Mutating a nanobody against an ArsR-type helix-turn-helix protein

Target, an HTH arsR-type domain-containing protein from Gammaproteobacteria: MDSIESAKVLKELGHPERLRVFQELSDVGLEGITVGELRDRLKLNGSTLSNYLSNLVAVNLVVQVREGKSIRCTANYDTFDAAFDYIRRNCGKCPATY

Starting nanobody (VHH): EVQLVESGGGLVQAGGFLRLSCELRGSTSSTNNIAWFRQAPGKEREFVAGMFAGTRYAEFVKGRFTISRDNAKSTVYLQMSSLKPEDTAIYFCARFTGIVTLDDASDYDYWGRGTQVTVSS

Computed backbone of the complex, before any changes:
Amino acid sequence: MDSIESAKVLKELGHPERLRVFQELSDVGLEGITVGELRDRLKLNGSTLSNYLSNLVAVNLVVQVREGKSIRCTANYDTFDAAFDYIRRNCGKCPATY
Amino acid sequence: EVQLVESGGGLVQAGGFLRLSCELRGSTSSTNNIAWFRQAPGKEREFVAGMFAGTRYAEFVKGRFTISRDNAKSTVYLQMSSLKPEDTAIYFCARFTGIVTLDDASDYDYWGRGTQVTVSS
């Protein structure tokens, strides 16, 4: 991942509600959760959640899989890790264990 | 922008094993959203295994194949064991963005050229 890709990922996470969406997906784990269930947990209206998910999908922070009439969302930990690893590698004083 | 390069195919006897590699090249090297498909002569491409946020396998795999990755090498692997003559096909890696139906080849945006696997009896 280069600086341009990392910046796009960080930009999308730099929004409080999109960060909240990503954190909820991360807490759910690799099984993921449907858009409808995610909407209910976060108490967001459908159009607002759809916009947030679209932004997160565009930078590969979220993966969406169609299951009949439902869409299942999962957090993409590899994209998240790659963006923060880019920052860590370019940090001369970052702790080695993080 | 994105290139997918398969390797590792070849001729093997039934019961044998092969490891296929899919190297990702281009502006992004993320190994997410990668799947293996296969196409036997006269048939449509069919889903084999996928690396999404977790792993998914077609039912015909039945534990014989394992998908894995090495992010340092930007490579996705398909470890194939207990090979059967019906596994003979061209194996492709493919990448998607956005929404996917896992076994719908038309939802995948980028494809490699494929690598031939031939299993003799």
């Amino acid at each position: 991942m280069d600086s341009i890709e990392s910046a796009k990922v960080l930009k999308e996470l730099g929004h409080p509600e999109r960060l909240r969406v990503f954190q909820e997906l991360s807490d759910v784990g690799l099984e993921g959760i449907t858009v409808g269930e995610l909407r209910d947990r976060l108490k967001l209206n459908g159009s607002t959640l759809s916009n947030y998910l679209s932004n997160l999908v565009a930078v590969n922070l979220v993966v969406q899989v169609r299951e009949g009439k439902s869409i299942r969302c999962t957090a993409n930990y590899d994209t998240f890790d790659a963006a923060f690893d880019y920052i860590r590698r370019n940090c001369g004083k970052c702790p080695a264990t993080y | 922008e994105v290139q997918l390069v398969e390797s590792g195919g070849g001729l093997v006897q039934a019961g044998g094993f092969l490891r296929l590699s899919c190297e990702l090249r281009g502006s992004t090297s993320s190994t997410n959203n990668i799947a293996w498909f296969r196409q036997a002569p006269g048939k449509e491409r069919e889903f084999v295994a996928g690396m999404f946020a977790g792993t998914r396998y077609a039912e015909f795999v039945k534990g014989r194949f394992t998908i894995s990755r090495d992010n340092a090498k930007s490579t996705v692997y398909l470890q194939m064991s207990s090979l059967k003559p019906e596994d003979t096909a061209i194996y492709f890696c493919a990448r998607f963005t956005g929404i996917v139906t896992l076994d719908d080849a038309s939802d995948y945006d980028y494809w490699g050229r494929g690598t031939q696997v031939t299993v003799s009896s």

The site spans the target's strand residues Val63 to Glu67, Ile71, Arg72 and Thr74, and a neighbouring loop and helix around Asn76 and Asp78. At the start, the binder's CDR3 lies along the strand, with Phe96, Ile99, Val100 and Leu102 making contact. In CDR1, Asn32 hydrogen-bonds to target Asn76 and Asp78, and Asn33 to Asn60, while framework Arg69 forms a salt bridge with Asp78. Nanobody numbering is sequential along the chain. All structures and binding changes here are computed predictions, not experimental observations.

1. Would you expect T31I to loosen this binder's hold on the target? Result: No, the predicted hold is about the same. The binder's Thr31, in CDR1, has no steady contact, and isoleucine only grazes target Asp78. A hydrophobic side chain probably has little to gain beside that carboxylate. Thr31 stays.

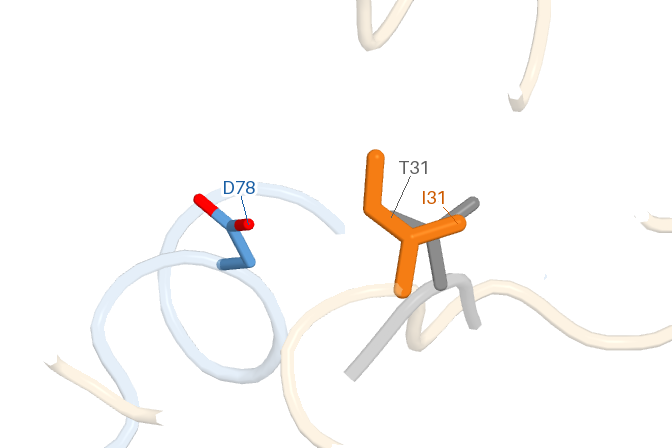
T31I beside target Asp78, with the old side chain gray, the new one orange and target residues blue. Throughout, dashed lines are the polar contacts of just the one model drawn; the text counts only contacts that most of the models share.

2. Does S29F strengthen or weaken the complex? Result: It strengthens the modelled complex and becomes the best design so far. Neither serine nor phenylalanine at this CDR1 position touches the target steadily, so the gain may be indirect. Elsewhere, binder Phe52 now packs against target Val65 and binder Asn71 hydrogen-bonds to Asp78, while binder Asn32 stops packing on Asp78.

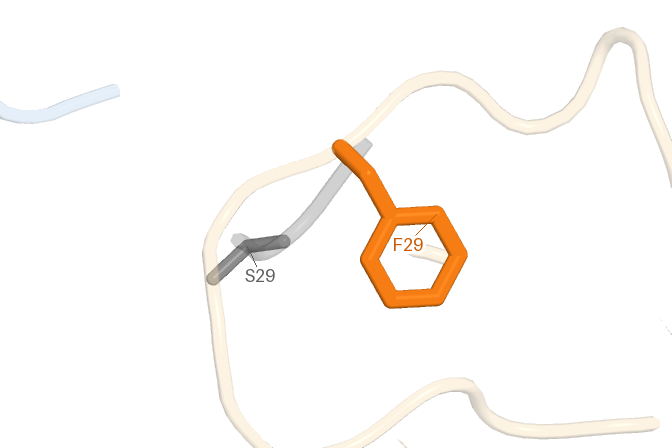
S29F, with no target residue near enough to draw.

3. Would ordering T28N give me a better binder than I have now? Result: No, the prediction is an equivalent binder. Thr28 in CDR1 hydrogen-bonds to the backbone of target Met1, whereas asparagine merely brushes that residue. This bond at the target's chain end seems to matter little. Thr28 is retained.

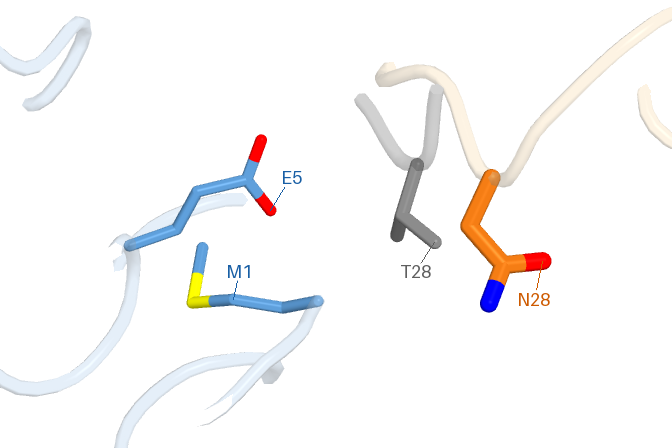
T28N near target Met1 and Glu5.

4. If we swap in F52R+R56Y, does the binder hold on any differently? Result: Yes, it is predicted to hold far less well, and no reliable pose emerges. Before these CDR2 mutations, binder Phe52 packs against target Val65, and binder Arg56 pairs with Glu67. Putting a charge against valine and removing a salt bridge could both hurt, but this variant cannot separate them. Both are dropped.

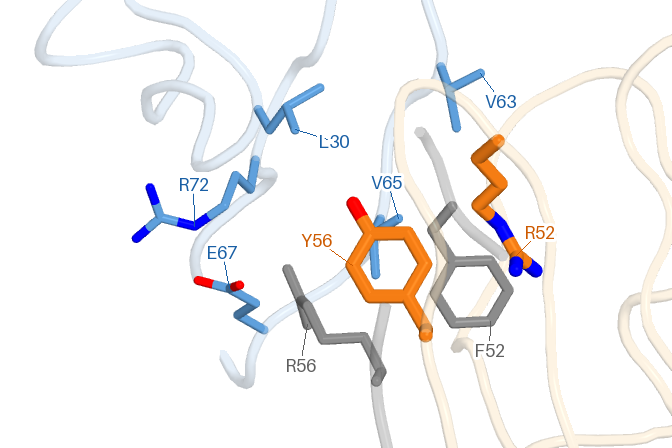
F52R+R56Y with target Val63, Val65, Glu67 and Arg72.

5. I99Y: keep or toss, binding-wise? Result: Toss; predicted binding worsens. Ile99 in CDR3 rests against target Gln64, Arg66 and Ile71. With tyrosine, the binder cannot be placed with confidence. The ring may be too bulky for a spot that suits a compact aliphatic side chain.

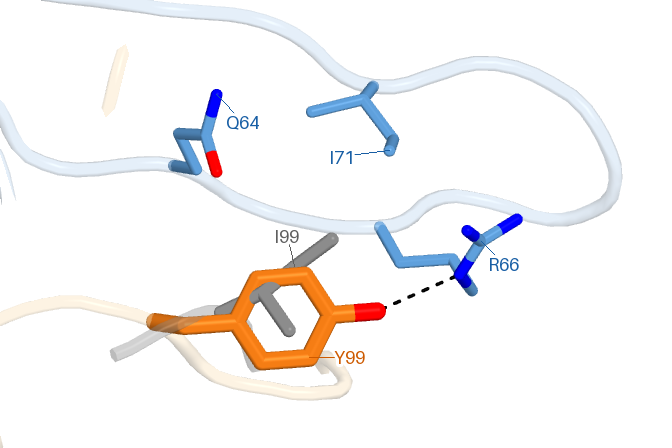
I99Y among target Gln64, Arg66 and Ile71.

6. Is R56Y on its own affinity-enhancing, affinity-reducing or neutral? Result: Affinity-reducing, in the model, so Arg56 stays. This binder arginine forms a salt bridge with target Glu67, despite lying near the like-charged Arg72. Tyrosine makes no lasting contact, suggesting that the bridge is worth more than any repulsion costs.

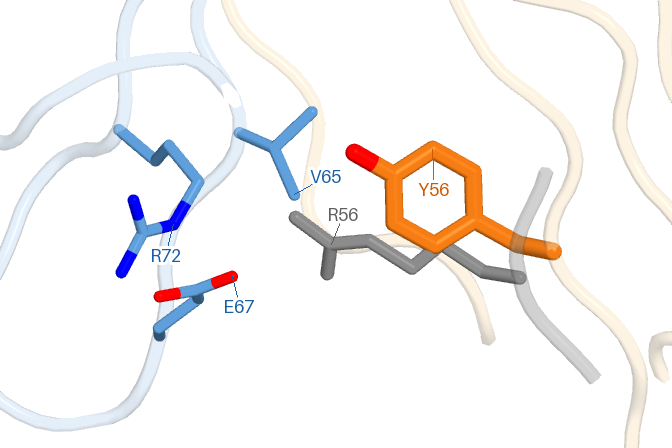
R56Y beside target Val65, Glu67 and Arg72.

7. Should A53P+L102G be expected to loosen the binder's hold? Result: Yes, the predicted hold is far looser, with no dependable pose. Ala53 in CDR2 packs against target Thr74, and Leu102 in CDR3 only skims Val65 in the best design so far. Proline restricts a backbone and glycine frees it, so either could disturb its loop. Neither is kept.

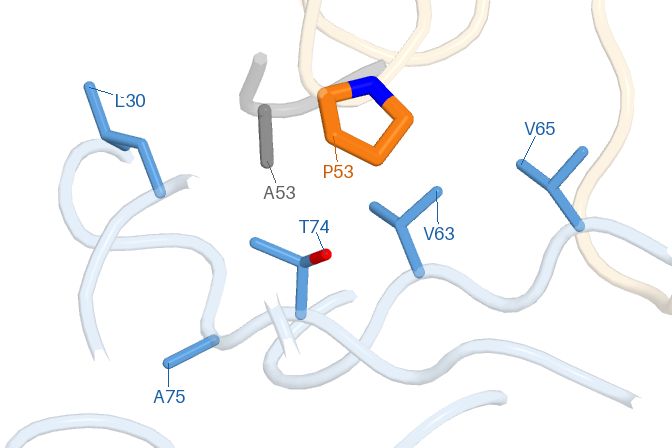
The A53P mutation near target Val63, Val65, Thr74 and Ala75.

8. Does F52Y+L102V make the complex stronger or weaker? Result: Much stronger, as computed, and this is now the best design so far. Binder Tyr52 packs against target Val65 as phenylalanine did, and Val102 touches it as lightly as leucine did. Elsewhere, binder Phe29 gains packing on Glu5, and binder Arg56 on Val65. The binder may settle more closely, but the mutated residues' contacts do not explain the gain, and neither mutation can be credited alone.

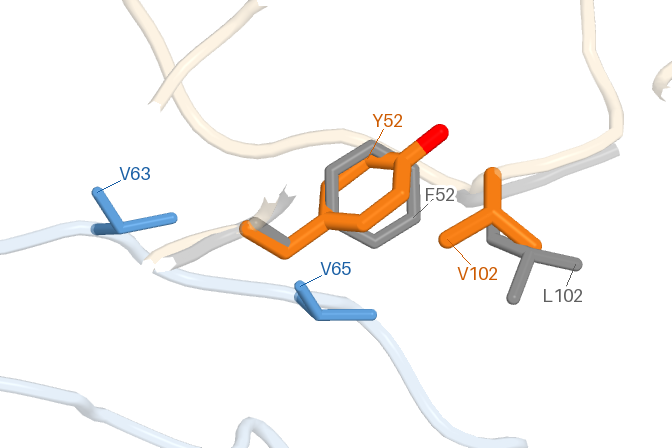
F52Y+L102V with target Val63 and Val65.

9. Would ordering I99V get me a better binder? Result: No, an equivalent one is predicted, and Ile99 stays. Valine packs against target Gln64 and Arg66 just as isoleucine does. This CDR3 position apparently tolerates a slightly smaller branched side chain more readily than a large ring.

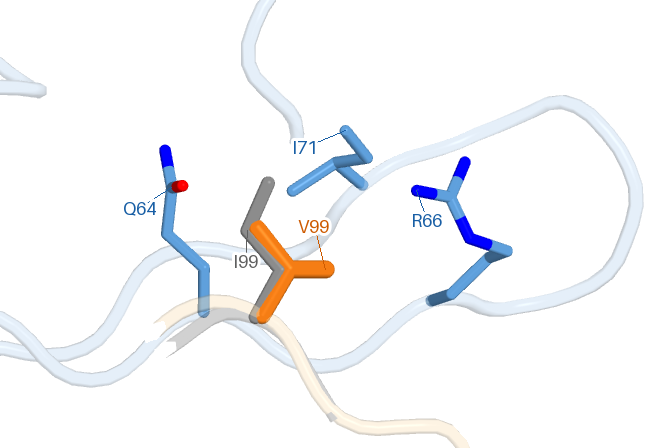
I99V near target Gln64, Arg66 and Ile71.

10. With F29Y swapped in, does the binder hold on differently? Result: Yes, it is predicted to hold better, and becomes the best design so far. Binder Phe29 has by now settled against target Met1, Glu5, Thr79 and Ala82. Tyrosine keeps these contacts except for Glu5, and adds Asp78. Binder Ser30 also gains packing on Asp78, and Ile99 on Ile71. A ring with a polar tip plausibly suits this partly polar surface.

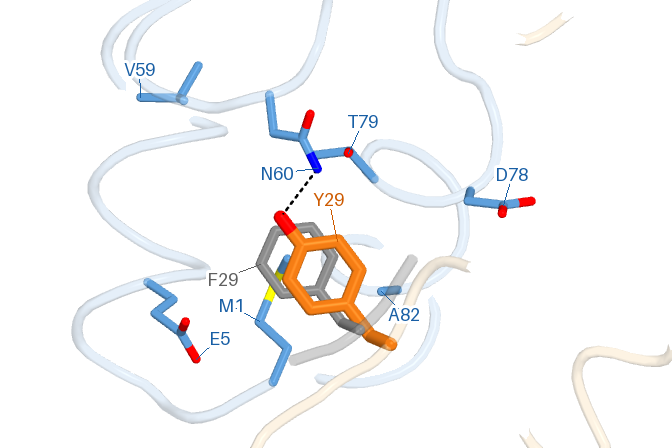
F29Y with target Met1, Glu5, Asp78, Thr79 and Ala82.

11. Y52L+D107E: keep or toss? Result: Toss; predicted binding is far worse. Binder Leu52 scarcely reaches target Val65, where tyrosine packed, and CDR3 position 107 has no steady contact with either acid. The pose shifts: binder Asn32, Ala53 and Gly54 find new contacts with target Ala75, Arg72 and Leu30, respectively, but Tyr29 leaves Met1, Asp78 and Thr79. Losing the ring at 52 is the likelier cause, though it is not tested alone.

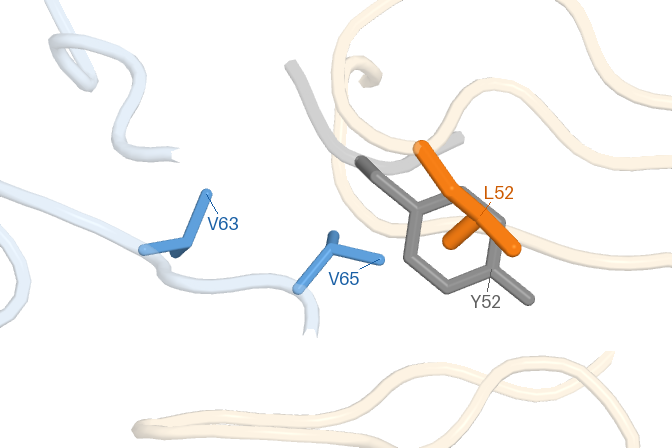
The Y52L mutation beside target Val63 and Val65.

12. How would you classify V100E: affinity-enhancing, affinity-reducing or neutral? Result: Strongly affinity-reducing by prediction, so it is dropped. Val100 in CDR3 forms backbone-to-backbone hydrogen bonds with target Gln64 and Arg66, and packs against Val65. Glutamate yields no trustworthy pose. It is longer, charged and less inclined to form a strand, any of which could upset that pairing.

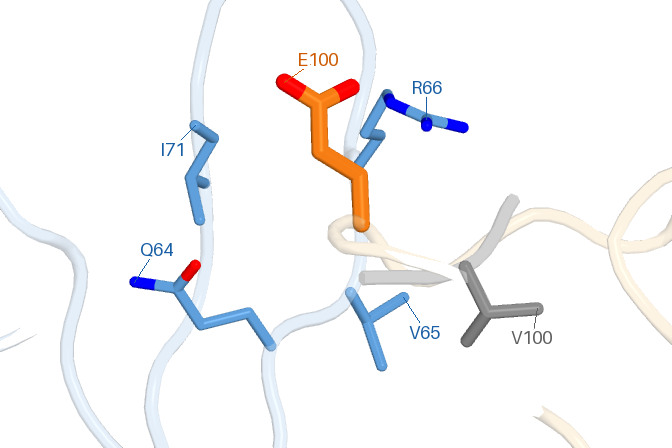
V100E laid onto the earlier design's pose, with target Gln64, Val65, Arg66 and Ile71.

13. Would you expect V100N to loosen the hold? Result: Yes, greatly, according to the model, and Val100 stays. The pose again becomes uncertain. Asparagine is neutral and close to valine in size, so charge cannot be the whole problem here. Its polar amide is probably a poor partner for target Val65, and it too is a weak strand former.

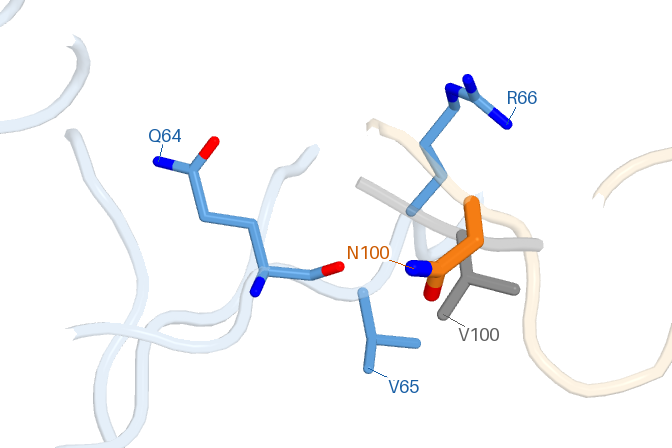
V100N laid onto the earlier design's pose, with target Gln64, Val65 and Arg66.

14. Does N32K strengthen or weaken the complex? Result: It weakens the modelled complex greatly and is discarded. Asn32 in CDR1 hydrogen-bonds to target Asn76 and packs against it. Lysine packs on Asn76 and Asp78 but loses the hydrogen bond and forms no salt bridge. Binder Tyr29 also comes away from Asp78, Thr79 and Ala82, suggesting that the short amide helps seat the loop.

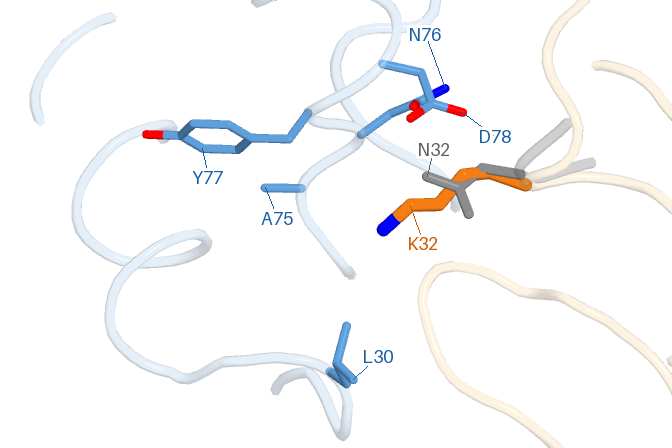
N32K near target Asn76, Tyr77 and Asp78.

15. Would ordering R56Y, now alongside Tyr29, Tyr52 and Val102, give me a better binder? Result: No, a far worse one is predicted, so Arg56 remains. The binder's arginine both packs on target Val65 and pairs with Glu67, while tyrosine only grazes Val65. Binder Asn33 gains a hydrogen bond to Asn60, but Tyr29 loses Asp78, Thr79 and Ala82. The salt bridge again appears to help anchor the binder.

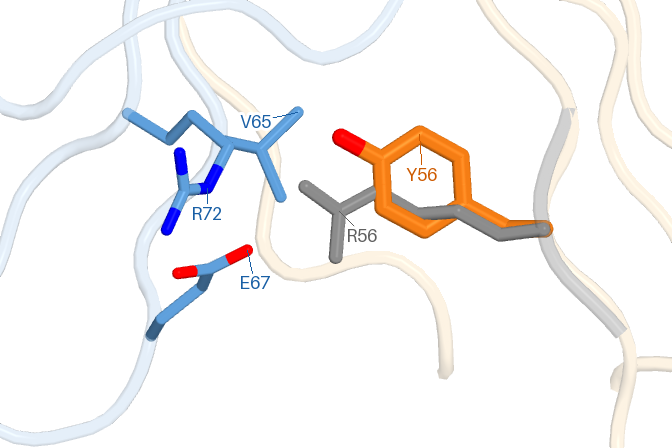
R56Y in this design, with target Val65, Glu67 and Arg72.

16. If we swap in F96L+I99L, does the hold change? Result: Yes, the predicted hold is far weaker, with no convincing pose. In CDR3, Phe96 had covered target Val63, and Ile99 had packed against Gln64, Arg66 and Ile71. Leucine keeps both positions hydrophobic, so shape probably matters, although either mutation could be responsible. Both are set aside.

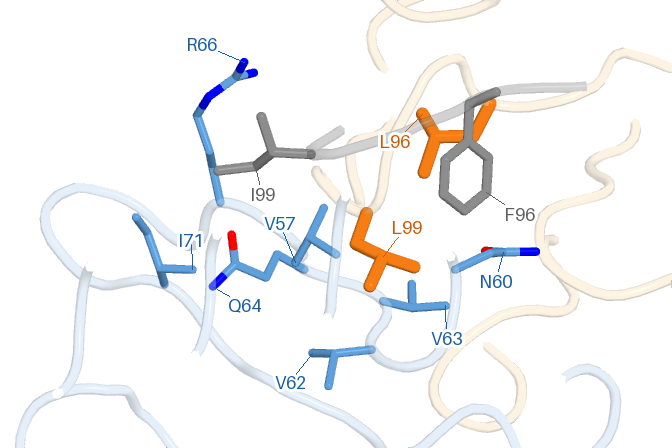
F96L+I99L laid onto the earlier design's pose, with target Val63, Gln64, Arg66 and Ile71.

17. Y29F+T55P: keep or toss, for binding? Result: Toss; computed binding worsens. Binder Phe29 just brushes target Glu5, giving up tyrosine's packing on Met1, Asp78, Thr79 and Ala82. CDR2 position 55 makes no steady contact either way. Binder Ser30 and Thr31 lose hydrogen bonds to Asp78, while Thr28 gains one to Glu5 and Asn33 one to Asn60. This fits the earlier preference for tyrosine, though proline may contribute.

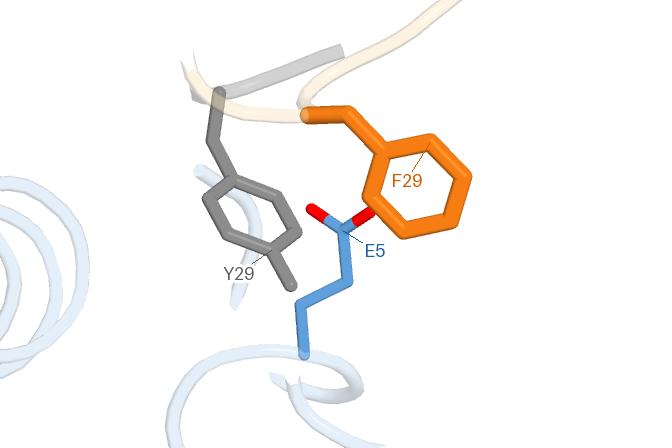
The Y29F mutation near target Glu5, with the old binder laid onto the new pose.

18. Is V100I affinity-enhancing, affinity-reducing or neutral? Result: Predicted to be strongly affinity-reducing, and not kept. Isoleucine shares valine's hydrophobicity, branching and strand preference, yet no reliable pose retains the binder's pairing with target Gln64 and Arg66. Together with glutamate and asparagine, this suggests that the spot beside Val65 needs both valine's size and its nonpolar character.

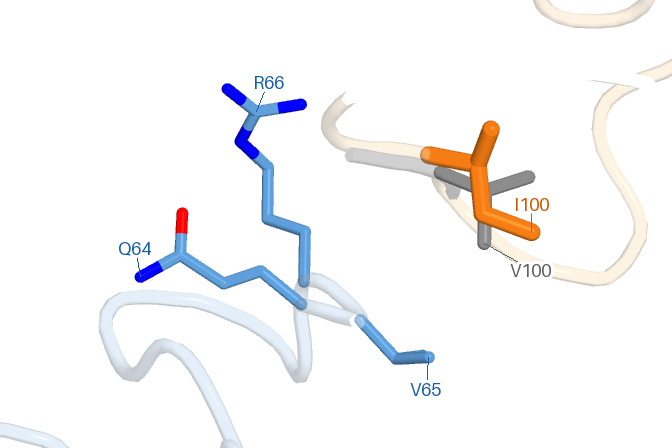
V100I with target Gln64, Val65 and Arg66.

The best design overall comes from variant 10. It carries S29Y+F52Y+L102V relative to the start and is predicted to bind far better, with a confidently modelled interface.

Final sequence: EVQLVESGGGLVQAGGFLRLSCELRGSTYSTNNIAWFRQAPGKEREFVAGMYAGTRYAEFVKGRFTISRDNAKSTVYLQMSSLKPEDTAIYFCARFTGIVTVDDASDYDYWGRGTQVTVSS

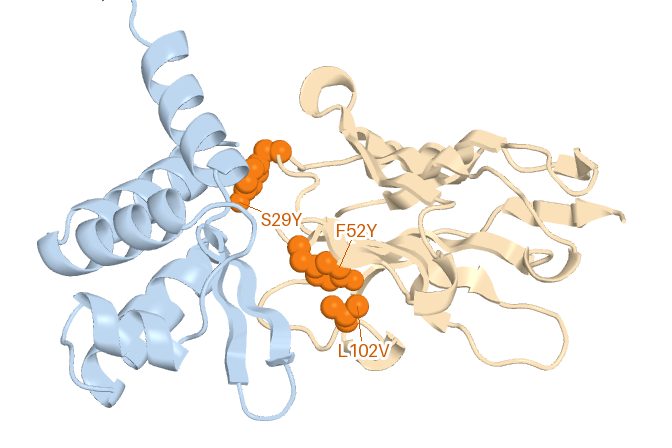
The whole final complex, with the target pale blue, the binder pale orange and side chains that differ from the start as orange spheres.

What does this target want from a binder? Along its strand, the predictions favor Val100, pairing its backbone with target Gln64 and Arg66 and packing on Val65. Beside it they favor isoleucine or valine at 99. Phe96 over target Val63 and Ala53 against Thr74 are worth preserving, though each is changed only alongside another mutation.

In CDR2, they favor an aromatic ring at 52 against target Val65, with Tyr52 and CDR3's Val102 supported as a pair, and Arg56 for its salt bridge to Glu67. On the helical side, they favor Tyr29 against target Met1, Asp78, Thr79 and Ala82, and the short amide of Asn32 at Asn76. Binder Ser30, Thr31, Arg69 and Asn71 supply polar partners for Asp78.

The predictions argue against glutamate, asparagine or even isoleucine at 100, tyrosine at 56 or 99, and lysine at 32. The mutations tried at 28 and 31 make little predicted difference.